Student: The target is a MerR family transcriptional regulator: MRISEVSQITGIPASTLRYYERRGILEPSRSDVGDRDYTDHDIAWIRAVQRLLDTGMPLAQVQEYSQLRHEGDSTVPVRLAMLQSHRGELEARRRRLDEQLAFLDDKIDVYRTKLASQSSH

The starting design is an 80-residue minibinder: SMKIKKLLKKMKKKYGKLSFKLAEKYLEVFAEAENHSQETLEKVALAFLKELNENGIDADDEMIDIFEDLLENKKAELEQ

The two are predicted to dock like this:
């Protein structure tokens, strides 16, 4: 499958797919004339990369994860540790967001009280 | 710098005025960023490619090379 068709089915711009290759995240085969030739396994991996990046995983970590995955099942413990560490970072981010929402809720309550006292009179 | 000016001229000559203007924009975004880490560089590069695509421009490998060279040269300039 050529890069333009991969771009259409994944919704990822072809330039972004080329950039992922430059970073070592994607390693597509090349055709006899030098065009990128994506397999079904490449497509499945591209979708996994998209999901990992959507969680906020840095590109450098996705690159390392990709290299470890390519090396096979011997790296599963290391890949698990990477995912667990990233999950911990997401949990910390979630706690920070909860604190920010609590602050906004307090501010909103102040102004709702002011408006209610204005309307009651 | 002279090398940044040369790379921007190459961008304009080969890829046109819009590509040049967007390259200048994102070079400034990088210069004004909180830090100039590799992660920041990669985020700016992806943002540049995204806005090019939104304007109907699909960057080839050489265009990406030129823009990453722009970012690396700007990073080196800012660290002096």
């Amino acid at each position: 499958m050529r890069i333009s068709e991969v771009s259409q089915i994944t919704g990822i711009p072809a330039s972004t797919l080329r950039y992922y290759e430059r970073r070592g995240i994607l390693e597509p085969s090349r055709s006899d004339v030098g065009d990128r030739d994506y397999t079904d396994h490449d497509i499945a991996w591209i979708r996994a990369v998209q999901r990992l990046l959507d969680t906020g995983m840095p590109l450098a970590q996705v690159q390392e994860y990709s290299q470890l995955r390519h090396e096979g099942d011997s790296t599963v413990p290391v890949r698990l540790a990477m995912l667990q560490s990233h999950r911990g970072e997401l949990e910390a981010r979630r706690r920070r967001l909860d604190e920010q929402l609590a602050f906004l809720d307090d501010k909103i309550d102040v102004y709702r009280t002011k408006l209610a006292s204005q309307s009651s009179h | 710098s002279m090398k940044i000016k040369k790379l921007l001229k190459k961008m304009k000559k080969k890829y046109g005025k819009l590509s040049f203007k967007l390259a200048e924009k994102y070079l400034e975004v990088f210069a004004e960023a909180e830090n100039h880490s590799q992660e920041t560089l990669e985020k700016v590069a992806l943002a540049f490619l995204k806005e090019l695509n939104e304007n109907g421009i699909d960057a080839d490998d050489e265009m990406i090379d030129i823009f990453e060279d722009l970012l690396e040269n700007k990073k080196a300039e800012l660290e002096q």

How does it sit?

Tutor: Binder helices 3 and 4 surround the target's Y19, which meets A45, L46, L49 and E68. The binder's D58, D61, D65 and E68 form salt bridges with target arginines R18, R36, R22 and R23. All structures and binding effects here come from computation rather than measurement.

Student: What about mutating the binder's D to E at position 65 and E to R at position 68?

Tutor: Both original residues pair with target R22, and E68 also contacts R23 and Y19. The variant is predicted to be harmful and has no reliable placement. An arginine facing arginines may be repelled, though either mutation could be responsible.

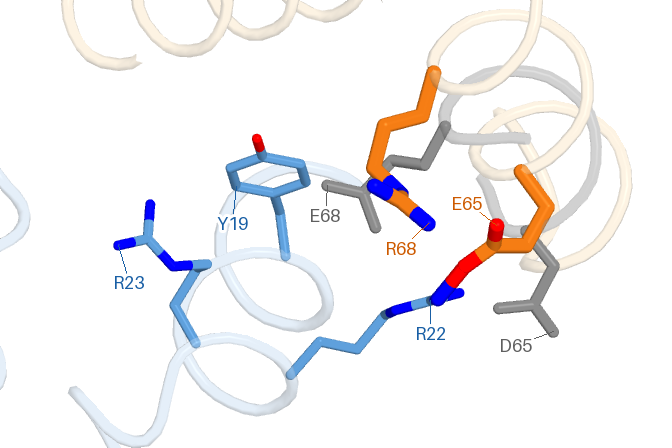
Mutations D to E at position 65 and E to R at position 68, with old side chains gray, new ones orange and target Y19, R22 and R23 blue. These views use one predicted model apiece and draw its polar contacts as dashes; the text counts only contacts that most of the models share.

Student: And D to W at position 65 with E to M at position 68?

Tutor: Replacing those same acids is predicted to be very harmful. The pose becomes uncertain, perhaps because neither position now balances the charge of target R22.

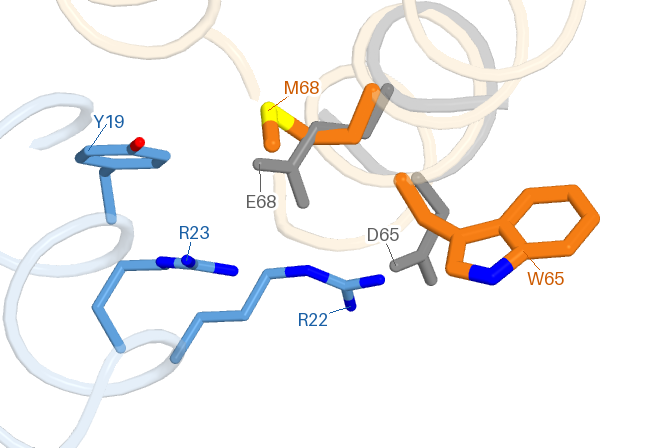
D to W at position 65 and E to M at position 68, near target Y19, R22 and R23.

Student: How about D to H at position 61 with I to L at position 64?

Tutor: D61 pairs with target R36, and I64 rests against R22. The combination is predicted to be harmful, leaving no clear binding mode. Lost charge or altered side-chain branching could contribute.

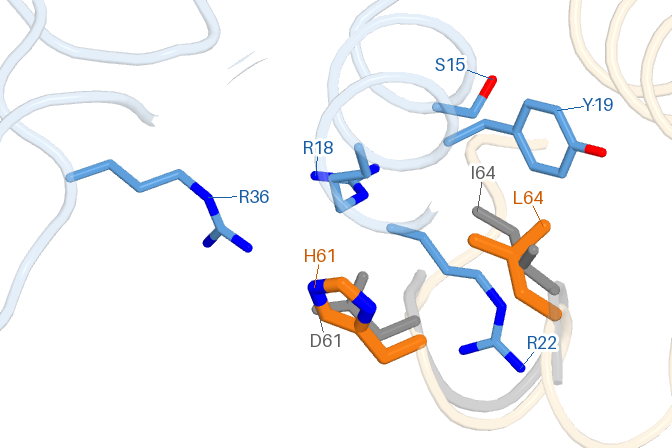
D to H at position 61 and I to L at position 64, near target R18, R22 and R36.

Student: What does A to K at position 76 do?

Tutor: A76, in helix 4, has no lasting target contact. The mutation is predicted to be harmless, with binding about unchanged. Lysine finds no steady partner either.

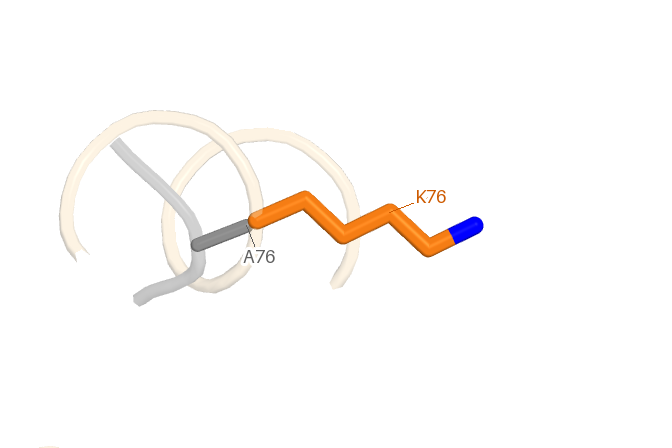
A to K at position 76, with no target residue nearby.

Student: And D to E at position 69?

Tutor: D69 also lacks a regular target partner. This is predicted to be neutral, probably because glutamate keeps the charge and likewise stays out of the interface.

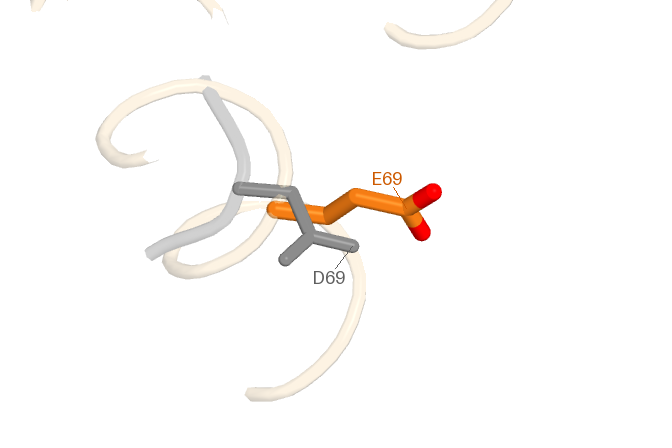
D to E at position 69, with no target residue close enough to draw.

Student: What about N to F at position 53 with A to K at position 59?

Tutor: N53 lies against target P13, while the backbone of loop residue A59 hydrogen-bonds to R18. Together the mutations are predicted to be very harmful, with no dependable pose. Phenylalanine may be too bulky, or lysine may repel R18.

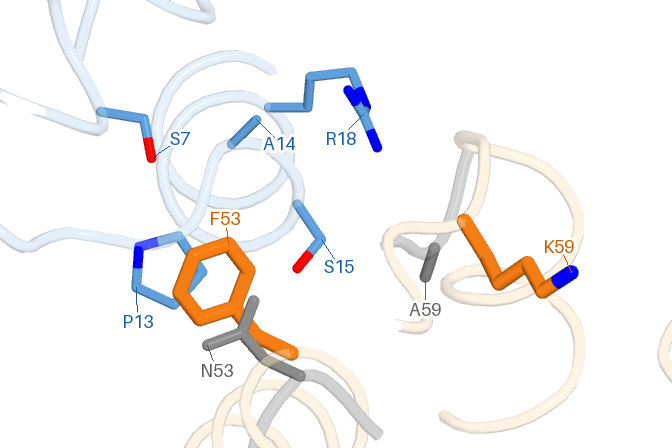
N to F at position 53 and A to K at position 59, near target P13, S15 and R18.

Student: And L to Y at position 46?

Tutor: L46, in helix 3, sits against target Y19. Tyrosine is predicted to be harmful. The binder's placement becomes doubtful, suggesting that a larger, more polar ring fits poorly here.

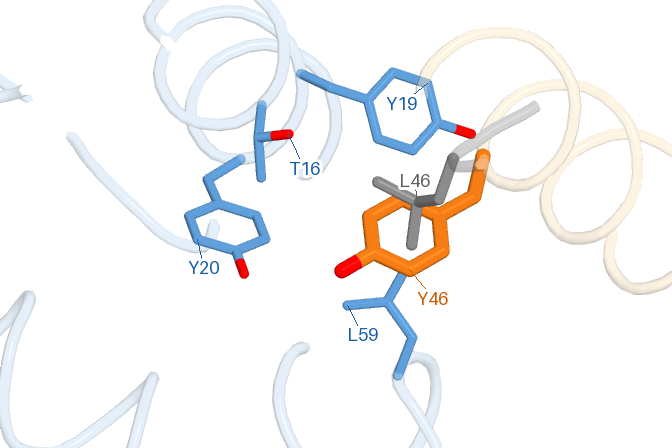
L to Y at position 46, near target T16, Y19 and L59.

Student: How about L to P at position 46 with D to L at position 60?

Tutor: L46 meets target Y19, and loop residue D60 only grazes R18. This variant is predicted to be very harmful. No convincing complex emerges, possibly because proline disrupts helix 3, although losing the acid may also matter.

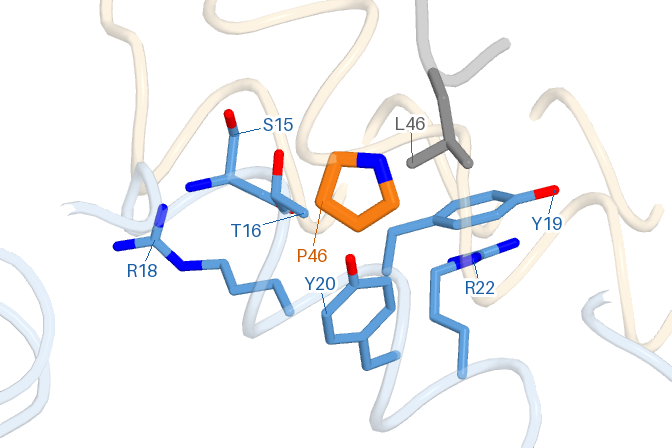
L to P at position 46, laid onto the parent's pose near target T16, R18 and Y19.

Student: What happens with E to A at position 39?

Tutor: E39, in helix 3, just brushes target P58. Alanine is predicted to be harmless, with little change. The faint contact disappears, so it probably contributes little.

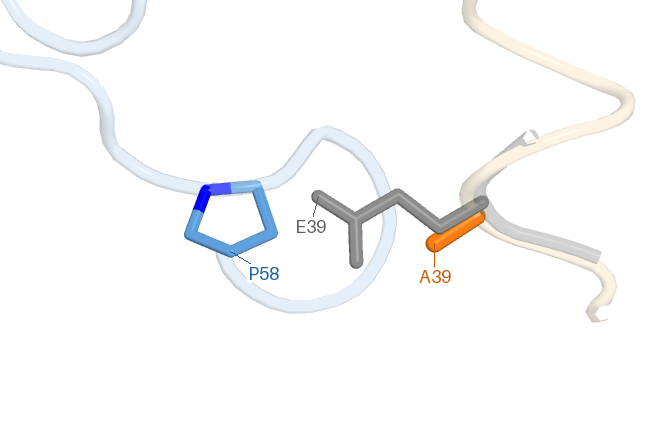
E to A at position 39, beside target P58.

Student: And A to Q at position 59 with D to W at position 65?

Tutor: A59's backbone bonds to target R18, and D65 pairs with R22. These mutations are predicted to be very harmful, and the pose is unresolved. Every variant replacing D65 fares worse, hinting that its salt bridge matters, but none changes it alone.

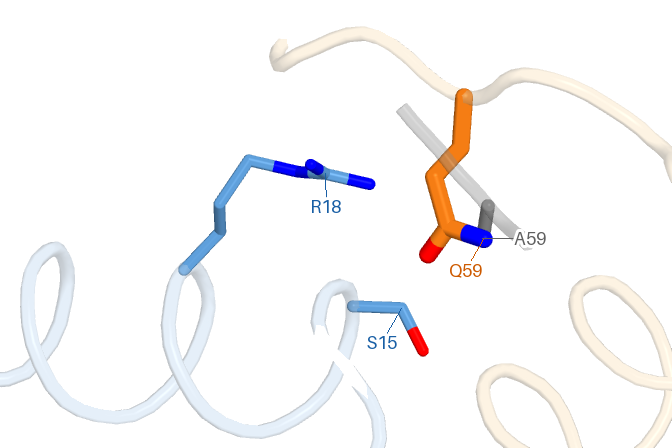
A to Q at position 59, near target S15 and R18.

Student: What about E to D at position 39?

Tutor: This shortens the glutamate that skims target P58. It is predicted to be helpful, and the variant becomes the parent sequence. D39 now settles against P58 and binder L46 reaches target L59, although D61 loses its bridge to target R36. The shorter acid may let helix 3 sit closer.

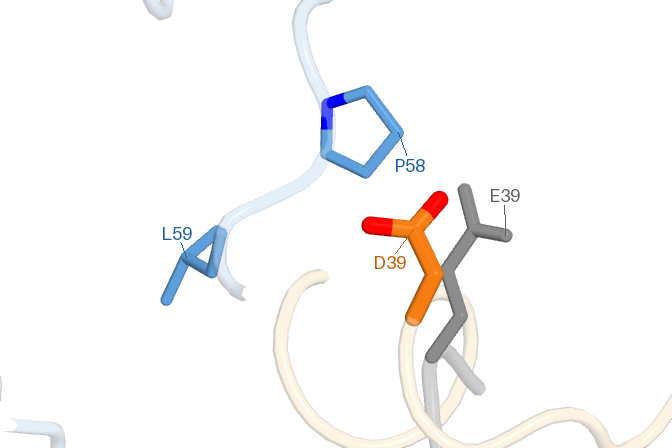
E to D at position 39, near target P58 and L59.

Student: And E to D at position 42?

Tutor: In the parent sequence, E42 forms a salt bridge with target R23 and touches L59. Aspartate is predicted to be very helpful and is carried forward. It keeps both contacts and adds packing and a hydrogen bond with target Y19, probably because the shorter chain positions its carboxylate better.

Elsewhere, binder Q38 meets R23 and D61 regains R36. The contacts of D39 with P58 and L46 with L59 are lost, as is E68's hydrogen bond to Y19.

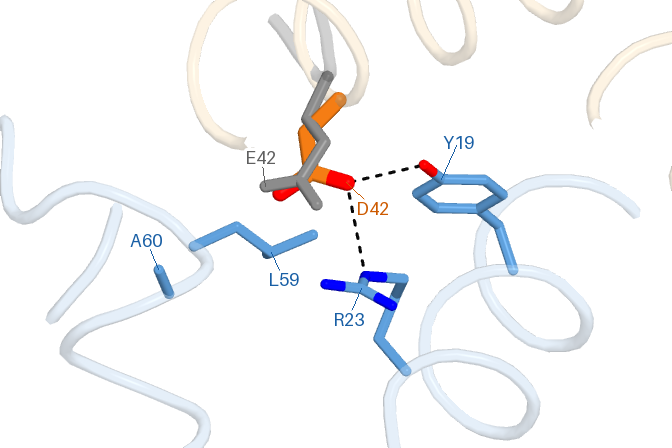
E to D at position 42, near target Y19, R23 and L59.

Student: How about L to G at position 41 with L to W at position 46?

Tutor: L41 lightly brushes target Y19, while L46 leans on it. The pair is predicted to be very harmful, with no trustworthy pose. Glycine may loosen helix 3, and tryptophan may crowd the interface.

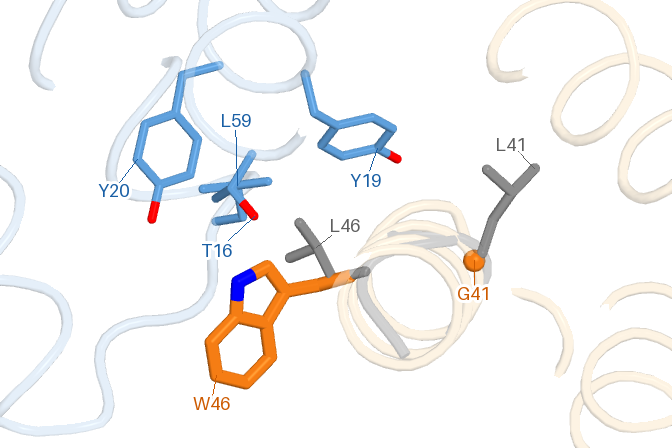
L to G at position 41 and L to W at position 46, near target T16, Y19 and L59.

Student: What does N to Y at position 53 do?

Tutor: N53 rests on target P13. The mutation is predicted to be harmful. Tyrosine still meets P13, so the contacts don't explain the decline.

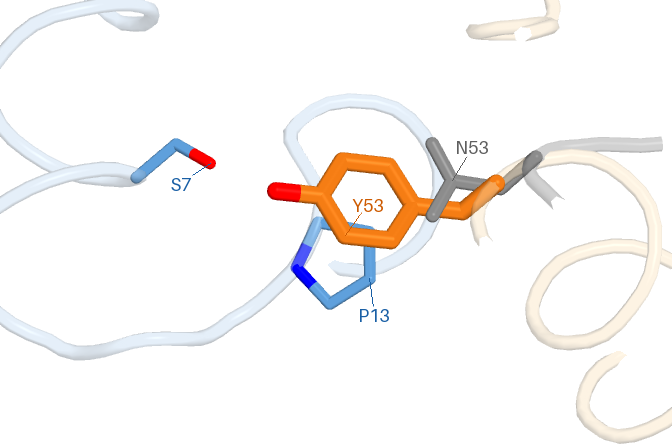
N to Y at position 53, near target S7 and P13.

Student: And L to W at position 41 with E to W at position 68?

Tutor: L41 grazes target Y19, while E68 touches Y19 and pairs with R22. This variant is predicted to be helpful, and both mutations enter the parent sequence. W41 still hardly reaches Y19, whereas W68 lies against Y19, R22 and R23. A broad aromatic ring can stack with arginines, which may offset the lost salt bridge, but neither mutation is isolated.

Binder Q38 also gains target A60, N53 trades P13 for a hydrogen bond to S15, and D42 loses its packing with Y19 while keeping the hydrogen bond.

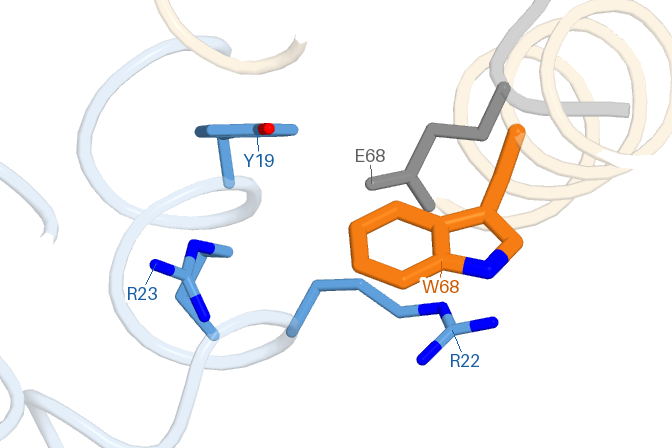
E to W at position 68, near target Y19, R22 and R23.

Student: What about L to Y at position 46 in this parent sequence?

Tutor: L46 still sits against target Y19. Here tyrosine is predicted to be very harmful. It gives up Y19 and merely grazes T16, and binder I64 loses Y19 too. The ring seems to disturb packing that leucine supports.

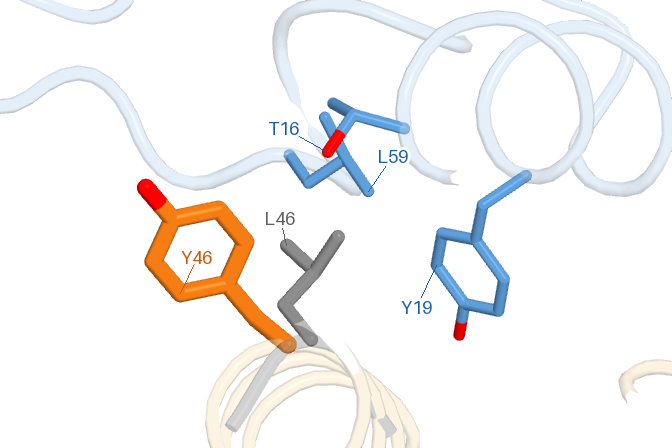
L to Y at position 46, beside target T16, Y19 and L59.

Student: Which design is best overall?

Tutor: The one carrying D39, W41, D42 and W68, which has a confidently modelled interface and is predicted to bind far better than the start: SMKIKKLLKKMKKKYGKLSFKLAEKYLEVFAEAENHSQDTWDKVALAFLKELNENGIDADDEMIDIFWDLLENKKAELEQ

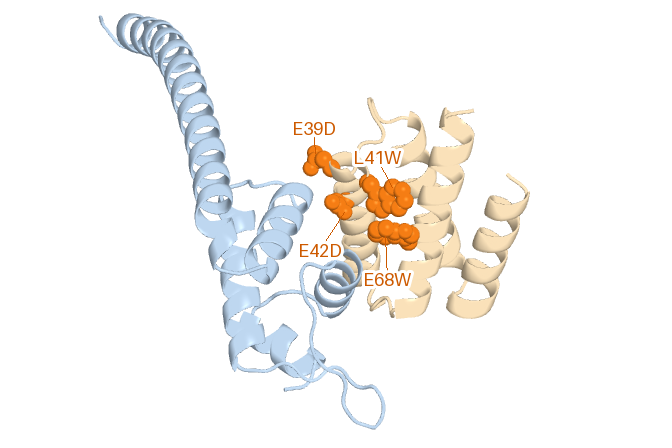
The final complex, with the target pale blue, the binder pale orange and side chains that differ from the start as orange spheres.

Student: So what does this target want from a binder?

Tutor: The predictions favor snug nonpolar packing around target Y19, supplied by binder A45, L46, L49 and I64, with acids facing the target's arginines: D42 to R23, D58 to R18, D61 to R36 and D65 to R22. They prefer aspartate to glutamate at binder positions 39 and especially 42. They also favor tryptophan at 68, at least alongside W41, and the small, polar asparagine at 53.

They argue against aromatic rings at binder positions 46 and 53. Paired mutations give less certain warnings against proline or glycine in helix 3, positive charge near the target's arginines, and replacing A59 or D65.